Student: How does this 80-residue minibinder sit on its target, a diguanylate cyclase (GGDEF)-like protein from Burkholderiales?

Target: MLSDVHPANEPQSEPAFDALARLSALALSASAHQPPAAQAQAQRDLQTLEQALQESERRGQRLQTLALSDALTGLSNRVHFERALTAELGHAMRMDHPFTLLLLDLDGFKAINDGFGHAAGDEVLREVSQRITQQMRLGDVLARLGGDEFGIVMRDGSDDAAKALARRIVKAVSQPITLGSGDEVGVGVSIGLAAYANHITSVRTLMGHADQALYQAKKQNERRWKMFVGMRA

Starting binder: SISSMSPEEFLVIVEYFYRQVRGLEPTPEVERAAEGISRLFLSIAERMLRRPGLTERERRDLERAIRLLEDVLREIRRRR

The two are predicted to dock like this:
């Protein structure tokens, strides 16, 4: 049921590389006793095939990048995020390994677009993306899910570590942003956190928990973040 | 070298070639190159078939390689 998108970490192409070298050597050997024009044609034919294969591989890599990244910010996009979250849930279920999902919404972003235009909103999204990235550890996943929404899969998932990350993000994002025009603007961020628990067997459930916490952070919490509290396993 | 290559080794190379060509965009340049290489490989297969002492498995490997190469040529002709 999944798409035919190839993962970036497919097994090495060593067999394919060796096979192309063997193909080339065979064709050149076969042409060695032919007239010089035929030998030159075989070399051109091989060069044409090699170039077409290289171009096909580059096109596939470009399509994978476009399919998994947000063009504005360079972060992972929603598709990549959902794959990462699905993989992490599966790992957690097999290994009893903790992780935490964070969902983030910018506060006041629409007013930036309305007051300064969409180019200013794009500058804000790029700056916020950099500030959040600076709080992240290597190996965690940060994605832009669309509009002013972001997601984090935090793999070293103690509740205290996740709350500390949320506090750092709120502080970093709240700092003034200087636009290219020289204007200073500000946005806030609200964050909903949901820790994996062993009764959770679907991404949809975990996302729902984080969404619920995010909603409550927006309505009730001056700290601007909230961790979902549910039934104990 | 060709003189020391087994029919099985040859078939592996031909199968790789076949799969790669079938996956490429069929531009006139790619088709002409695939046609040229197919003819070279057919000439190899014909020489290998003339070797003394081929086993039945070796003959079948060569015949399969020939069928793949002829399929490439047939597909190119159909598009002309």
């Amino acid at each position: 049921m999944l798409s035919d998108v190839h993962p970036a970490n497919e097994p090495q192409s060593e067999p394919a590389f060796d096979a192309l070298a063997r193909l080339s050597a065979l064709a050149l050997s076969a042409s060695a006793h032919q007239p010089p024009a035929a030998q030159a044609q075989a070399q051109r034919d091989l060069q044409t095939l090699e170039q077409a294969l290289q171009e096909s591989e580059r096109r596939g890599q470009r399509l994978q990048t476009l399919a998994l990244s947000d063009a504005l910010t360079g972060l992972s996009n929603r598709v990549h995020f959902e794959r990462a979250l699905t993989a992490e849930l599966g790992h957690a279920m097999r290994m009893d390994h903790p992780f935490t999902l964070l969902l983030l919404d910018l506060d006041g972003f629409k007013a930036i677009n309305d007051g300064f235009g969409h180019a200013a909103g794009d500058e804000v999204l790029r700056e916020v993306s950099q500030r959040i990235t600076q709080q992240m550890r290597l190996g965690d996943v940060l994605a832009r899910l669309g509009g002013d929404e972001f997601g984090i899969v935090m793999r070293d998932g103690s509740d205290d570590a996740a709350k500390a990350l949320a506090r750092r993000i709120v502080k970093a994002v709240s700092q003034p942003i200087t636009l290219g025009s020289g204007d200073e603007v500000g946005v806030g961020v609200s964050i909903g956190l949901a820790a994996y628990a062993n009764h959770i067997t679907s991404v949809r459930t975990l996302m729902g928990h984080a969404d619920q916490a995010l909603y409550q952070a927006k309505k009730q919490n001056e700290r601007r973040w909230k961790m979902f509290v549910g039934m104990r396993a | 070298s060709i003189s020391s290559m087994s029919p099985e080794e040859f078939l592996v190379i031909v199968e790789y070639f076949y799969r790669q060509v079938r996956g490429l965009e069929p531009t006139p340049e790619v088709e002409r190159a695939a046609e040229g290489i197919s003819r070279l490989f057919l000439s190899i297969a014909e020489r290998m078939l003339r070797r003394p002492g081929l086993t039945e498995r070796e003959r079948r490997d060569l015949e399969r390689a020939i069928r793949l190469l002829e399929d490439v040529l047939r597909e190119i002709r159909r598009r002309r």

Tutor: Its first two helices lie against a largely nonpolar, helical surface. Binder I13, Y16, F17 and F41 gather around target L23, while binder I2, M5, F10 and I44 help cover target L26. Other side chains reach the target stretch from D45 to L53. All structures here are computed models, and the binding outcomes are predicted from them rather than measured.

Student: The first trial makes the binder mutations L24R and F41L. L24 touches target A52 and L53, and F41 touches target L23, L26 and A27. What happens?

Tutor: The pair is predicted to impair binding, so the start remains our baseline. R24 trades target A52 for a hydrogen bond to target S56, and L41 no longer reaches target A27. Lost nonpolar packing at either site may be responsible.

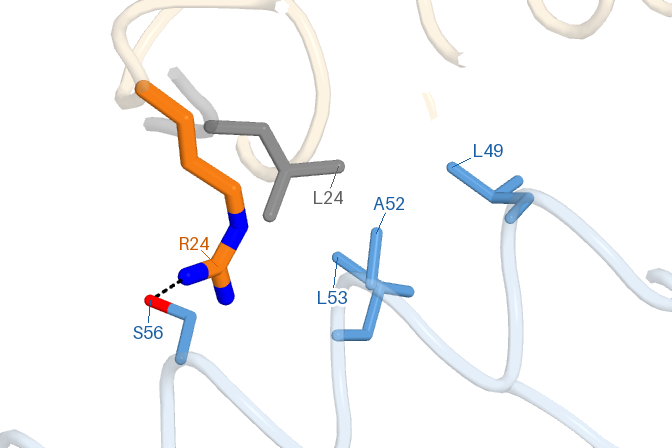
L24R beside target L49, A52, L53 and S56, with the old side chain gray, the new one orange and target residues blue. The close-ups each come from a single predicted structure, whose polar contacts are dashed; the text follows the consensus of the predictions, so the two can differ.

Student: What about A33M and L40W? A33 rests on target D45 and T48, and L40 on target A30 and S31.

Tutor: Predicted binding is about the same, and neither is kept. M33 adds target L49 and W40 adds target Q34 and A38, but binder I2 and F17 each lose a contact, perhaps offsetting the gains.

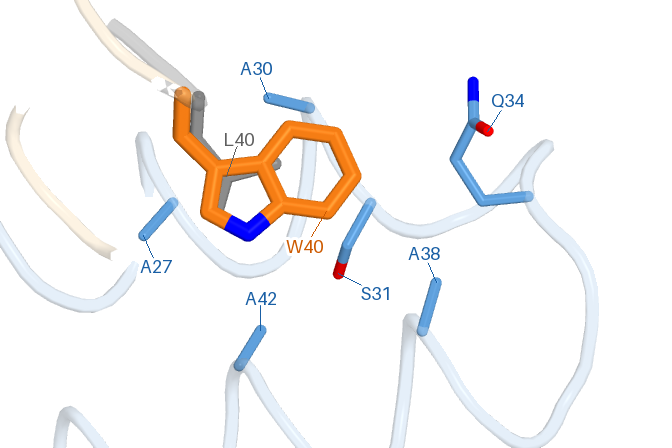
L40W near target A30, S31, Q34 and A38.

Student: And Q20L with G36N? Q20 lies against target L53, while G36 only grazes target D45.

Tutor: This is predicted to improve binding, and both mutations enter the baseline. Binder L20 meets target L49 and L53, and N36 hydrogen-bonds to target D45. Leucine plausibly suits its oily neighbors and the amide suits the carboxylate, though their contributions cannot be separated.

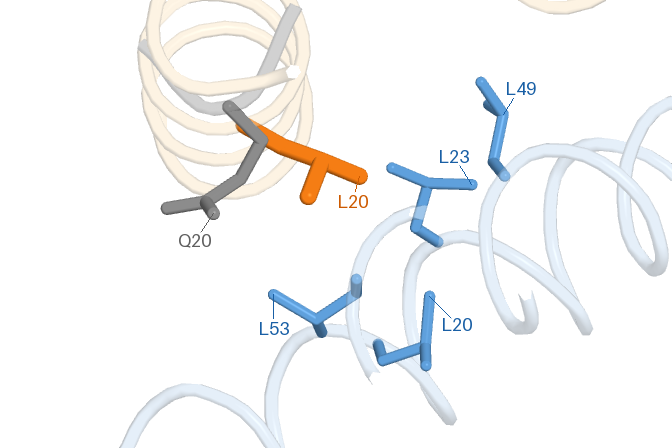
Q20L among target L20, L23, L49 and L53.

Student: Next come E9D, F10Y and L20D. E9 brushes target R22, F10 touches target L26, and binder L20 has those leucine contacts.

Tutor: The predicted effect is strongly negative. D9 has no lasting contact, Y10 keeps target L26, and D20 keeps only target L53. The binder shifts, and its Y16 leaves target L20 and L23. A charge among leucines is the likeliest cause, although it is not tested alone.

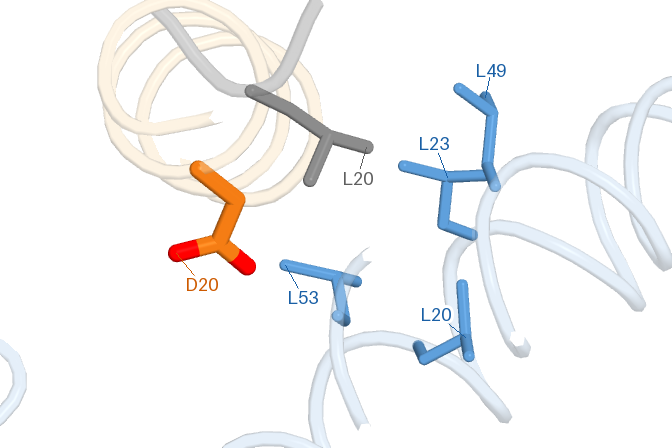
L20D among target L20, L23, L49 and L53.

Student: What if F10Y comes with L24F and V30Y? F10 touches target L26, L24 touches target A52 and L53, and V30 skims target T48, L49 and A52.

Tutor: That design is predicted to bind worse. Y30 rests on target T48 and A52 and hydrogen-bonds to target E55, but F24 loses target L53. Y10 still meets target L26. Both replacements of binder L24 give up a contact, suggesting that leucine fits there, though F10Y may also contribute.

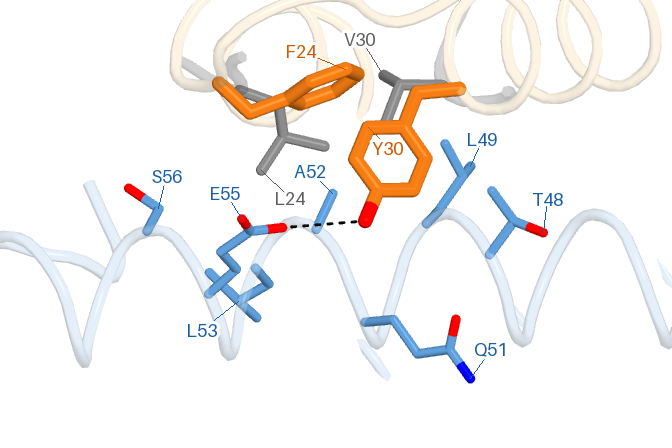
V30Y and L24F near target T48, A52, L53 and E55.

Student: How do F17L and E29D fare? F17 contacts target L23, and E29 just reaches target T48.

Tutor: The predicted effect is neutral, so the baseline stands. Both new residues keep those contacts, although binder I13 loses target R22. A nonpolar side chain without a ring seems sufficient at binder position 17.

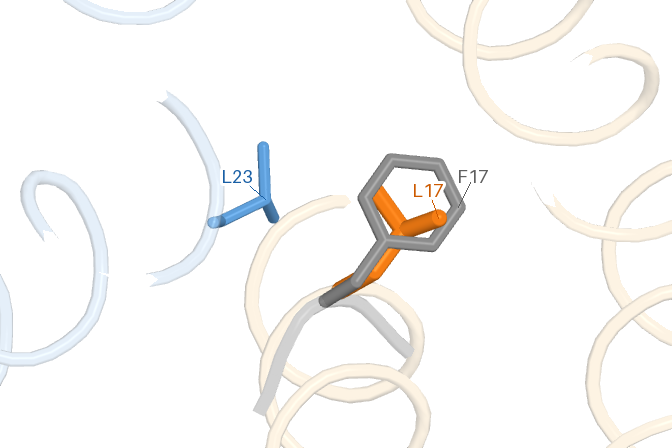
F17L beside target L23, with the old binder laid onto the new pose.

Student: Then Y16F and R32D? Y16 lies on target A19, L20 and L23, while R32 has no stable partner on the target.

Tutor: Predicted binding hardly changes, and neither is carried forward. The pose shifts and F16 adds target A16, while D32 stays out of contact. The tyrosine hydroxyl appears dispensable on this nonpolar patch.

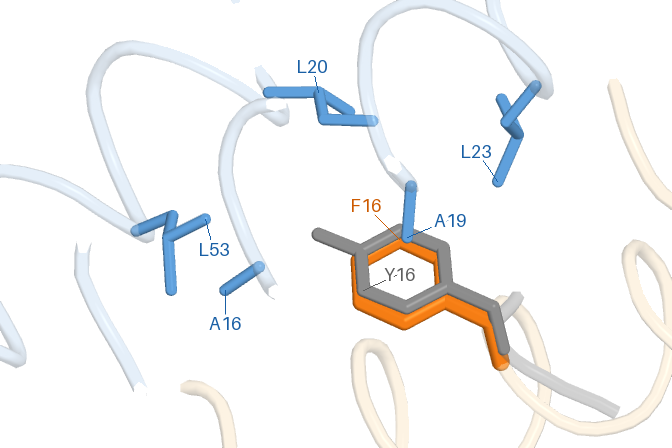
Y16F near target A16, A19, L20 and L23.

Student: What about I2L with L40F? I2 touches target L26, S29 and A30, and L40 touches target A27, A30 and S31.

Tutor: They are predicted to impair binding severely. The binder cannot be placed reliably, so there are no contacts to explain why. Bulk alone is a poor explanation, since the larger tryptophan is tolerated at binder position 40 alongside A33M.

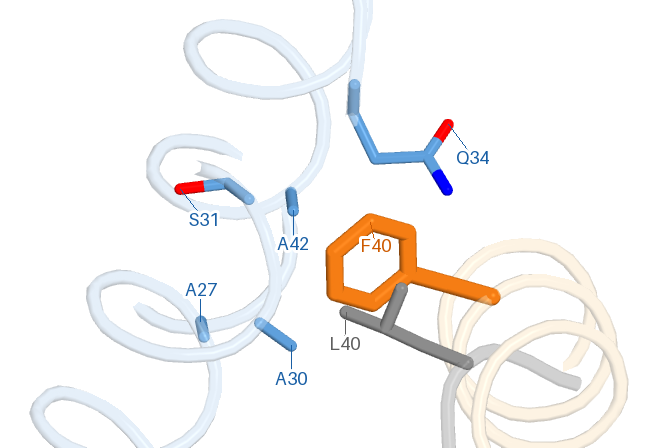
L40F with target A27, A30, S31 and Q34.

Student: Now M5Y, Y16F and I44V. M5 meets target L26, Y16 meets target A19, L20 and L23, and I44 meets target L26 and A30.

Tutor: This design is predicted to bind better and becomes the baseline. In a shifted pose, Y5 lies against target L26 and hydrogen-bonds to its backbone, F16 adds target A16 and A67, and V44 only grazes target A30. The backbone of binder S1 also bonds to target S29. Since Y16F brings no gain with R32D, the benefit may come from the other mutations or from the way all three reseat the binder.

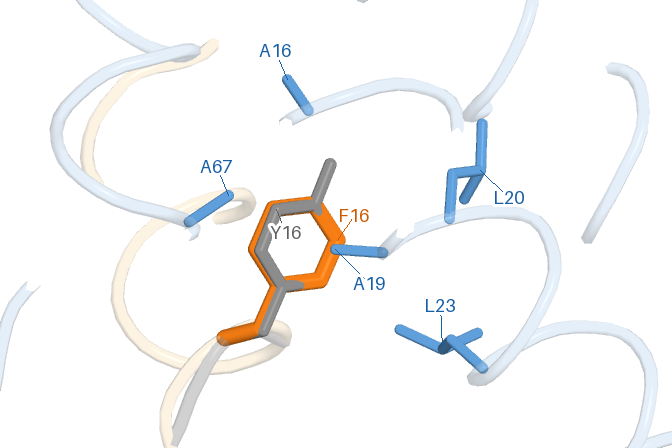
Y16F near target A16, A19, L20, L23 and A67, with the old binder laid onto the new pose.

Student: What do E29P, I76V and R77E do? E29 brushes target T48, and the others sit on the binder's third helix without lasting target contact.

Tutor: Predicted binding stays level, and the baseline holds. P29 still brushes target T48, and the other two remain uninvolved. The pose shifts, binder L20 gains target L49, and Y5 loses its hydrogen bond, changes that may be minor or may cancel.

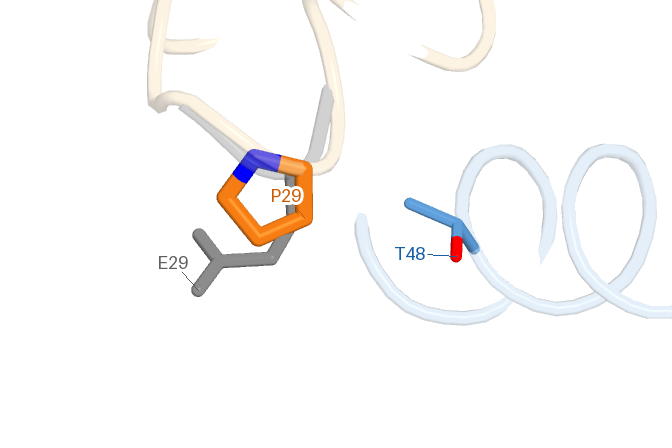
E29P beside target T48.

Student: And I2V, R47E and L62I? I2 touches target S29 and A30, R47 skims target A30 and H33, and L62 has no regular target contact.

Tutor: The predicted effect is negligible, so none is kept. V2 preserves both contacts and adds a backbone hydrogen bond to target S29, while E47 and I62 do not engage the target. Valine, branched like isoleucine, seems an adequate substitute.

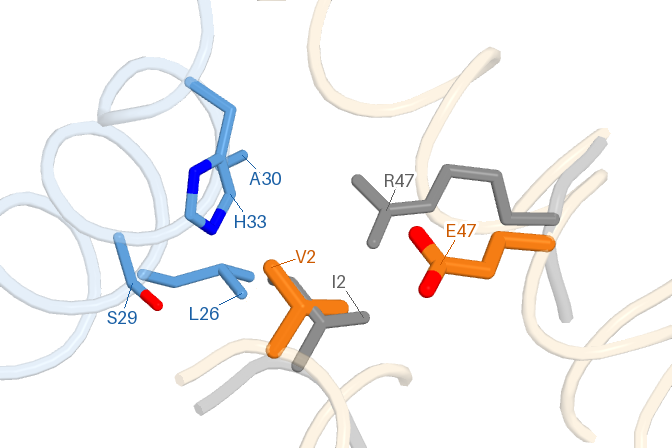
I2V and R47E near target S29, A30 and H33.

Student: What about S1D and L40A? S1 bonds through its backbone to target S29, and L40 covers target A27, A30 and S31.

Tutor: The predicted effect is negative. D1 retains the backbone bond, but A40 loses the leucine's contacts. Alanine is probably too short to cover this patch, even though binder I37 picks up target L49.

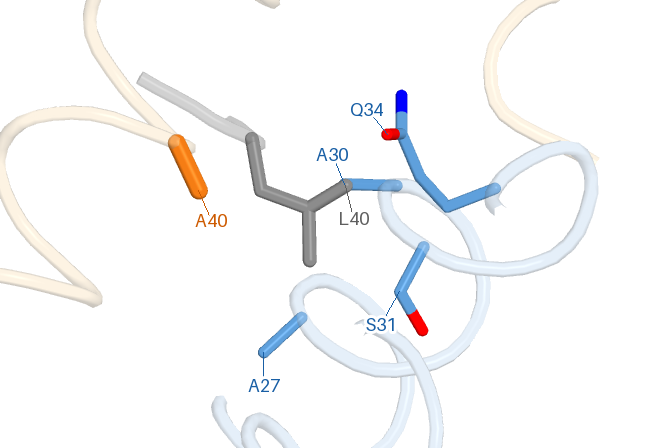
L40A near target A27, A30, S31 and Q34.

Student: How about S3E with E29P? S3 makes no persistent target contact, and E29 lightly touches target T48.

Tutor: The design is predicted to bind about as well as the baseline, which stays. Neither position changes its contacts. Binder Y5 again loses its hydrogen bond, suggesting that this bond matters little.

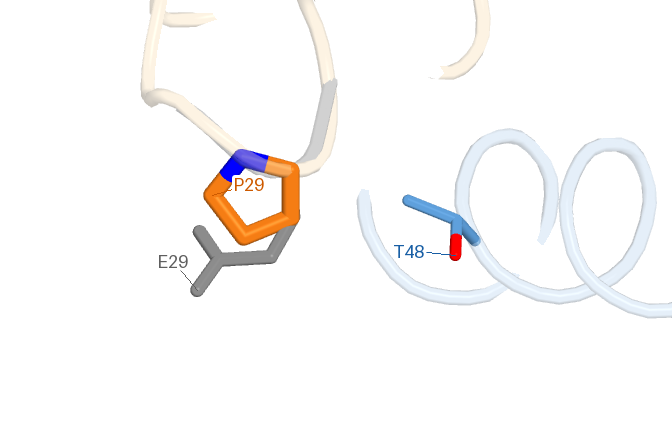
E29P beside target T48, with the old binder laid onto the new pose.

Student: Next are L20V, A33V and F41Y. Binder L20 touches target L53, A33 touches target D45, T48 and L49, and F41 touches target L23, L26 and A27.

Tutor: This is predicted to bind much worse. V20 keeps target L53, V33 loses target L49, and Y41 exchanges packing against target L23 for a hydrogen bond to its backbone. Binder S1 and Y5 lose their hydrogen bonds, and F16 loses target A16. Accommodating a hydroxyl in the nonpolar center may disturb the fit, but either valine could share the blame.

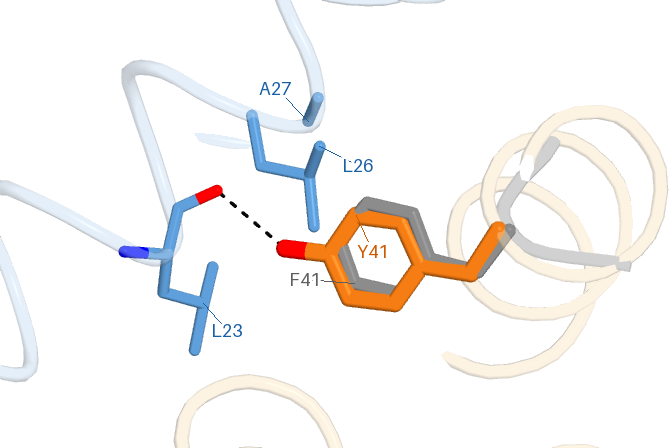
F41Y near target L23, L26 and A27, with the old binder laid onto the new pose.

Student: What of I2V, Y5V and R19L? I2 meets target S29 and A30, Y5 touches and bonds to target L26, and R19 lies against target L66 and A71.

Tutor: Predicted binding is essentially unchanged, and the baseline remains. V2 again adds a backbone bond to target S29, V5 scarcely reaches target L26, and L19 keeps only target L66. The tyrosine at binder position 5 therefore seems inessential, at least in this combination.

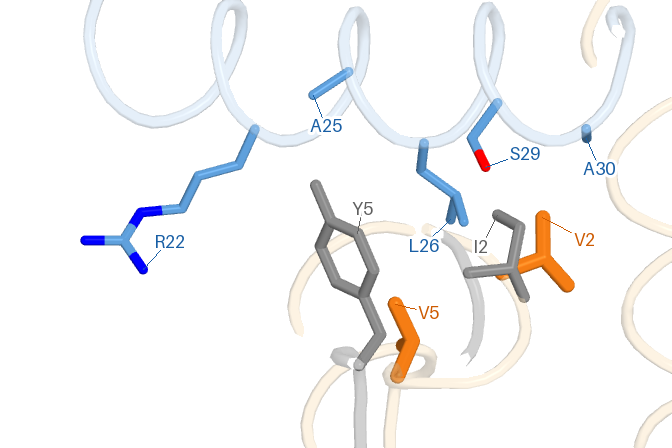
I2V and Y5V near target L26, S29 and A30.

Student: And R19W, L20Y and L40F? R19 touches target L66 and A71, binder L20 touches target L53, and L40 touches target A27, A30 and S31.

Tutor: The predicted effect is strongly negative, and no trustworthy pose emerges to explain it. Three new rings may crowd the interface. L40F appears in both trials that lack a reliable pose, which makes it suspect without isolating it.

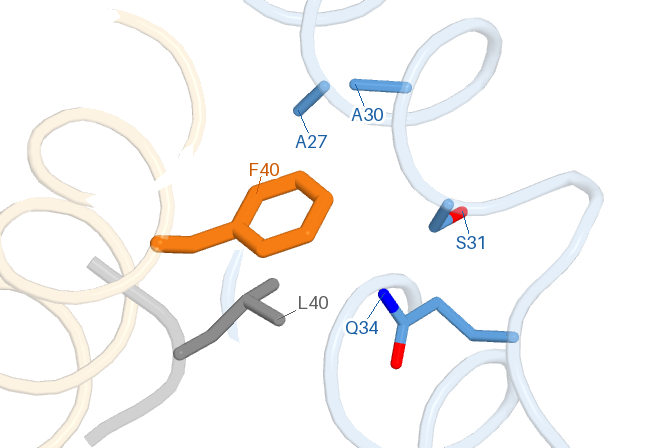
L40F with target A27, A30, S31 and Q34.

Student: Which design is best overall?

Tutor: The one carrying M5Y, Y16F, Q20L, G36N and I44V. It has a confidently modeled interface and is predicted to bind far better than the start.

Final binder: SISSYSPEEFLVIVEFFYRLVRGLEPTPEVERAAENISRLFLSVAERMLRRPGLTERERRDLERAIRLLEDVLREIRRRR

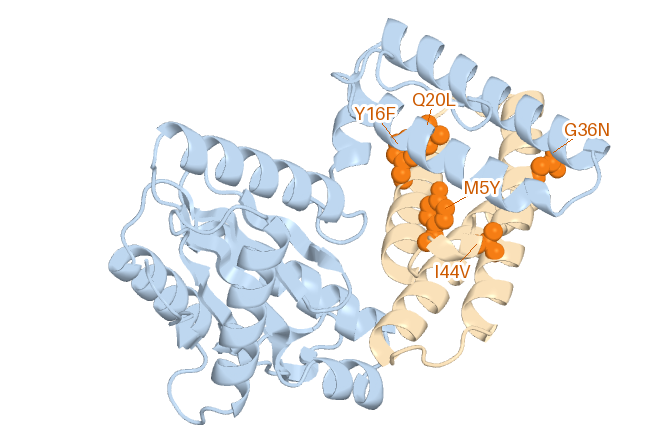
The final complex, with the target pale blue, the binder pale orange and side chains that differ from the start as orange spheres.

Student: So what does this target want from a binder?

Tutor: The predictions favor a nonpolar center, with binder F10, I13, F16, F17 and F41 covering the area around target L23 and L26. Leucine is also tolerated at binder position 17. They favor leucines at binder positions 20 and 24 against target A52 and L53, and at position 40 over target A27, A30 and S31. Binder A33 and I37 sit by target D45, with N36 supplying a hydrogen bond. The final model also has salt bridges from binder E8 to target R78 and from binder R57 to target E149, though no trial tests them.

Because the mutations come in groups, the warnings are inferences. On the binder, the predictions argue against aspartate, valine or tyrosine at 20, arginine or phenylalanine at 24, alanine or phenylalanine at 40, tyrosine at 10, and leucine or tyrosine at 41. Above all, they disfavor giving up nonpolar packing to gain a hydrogen bond.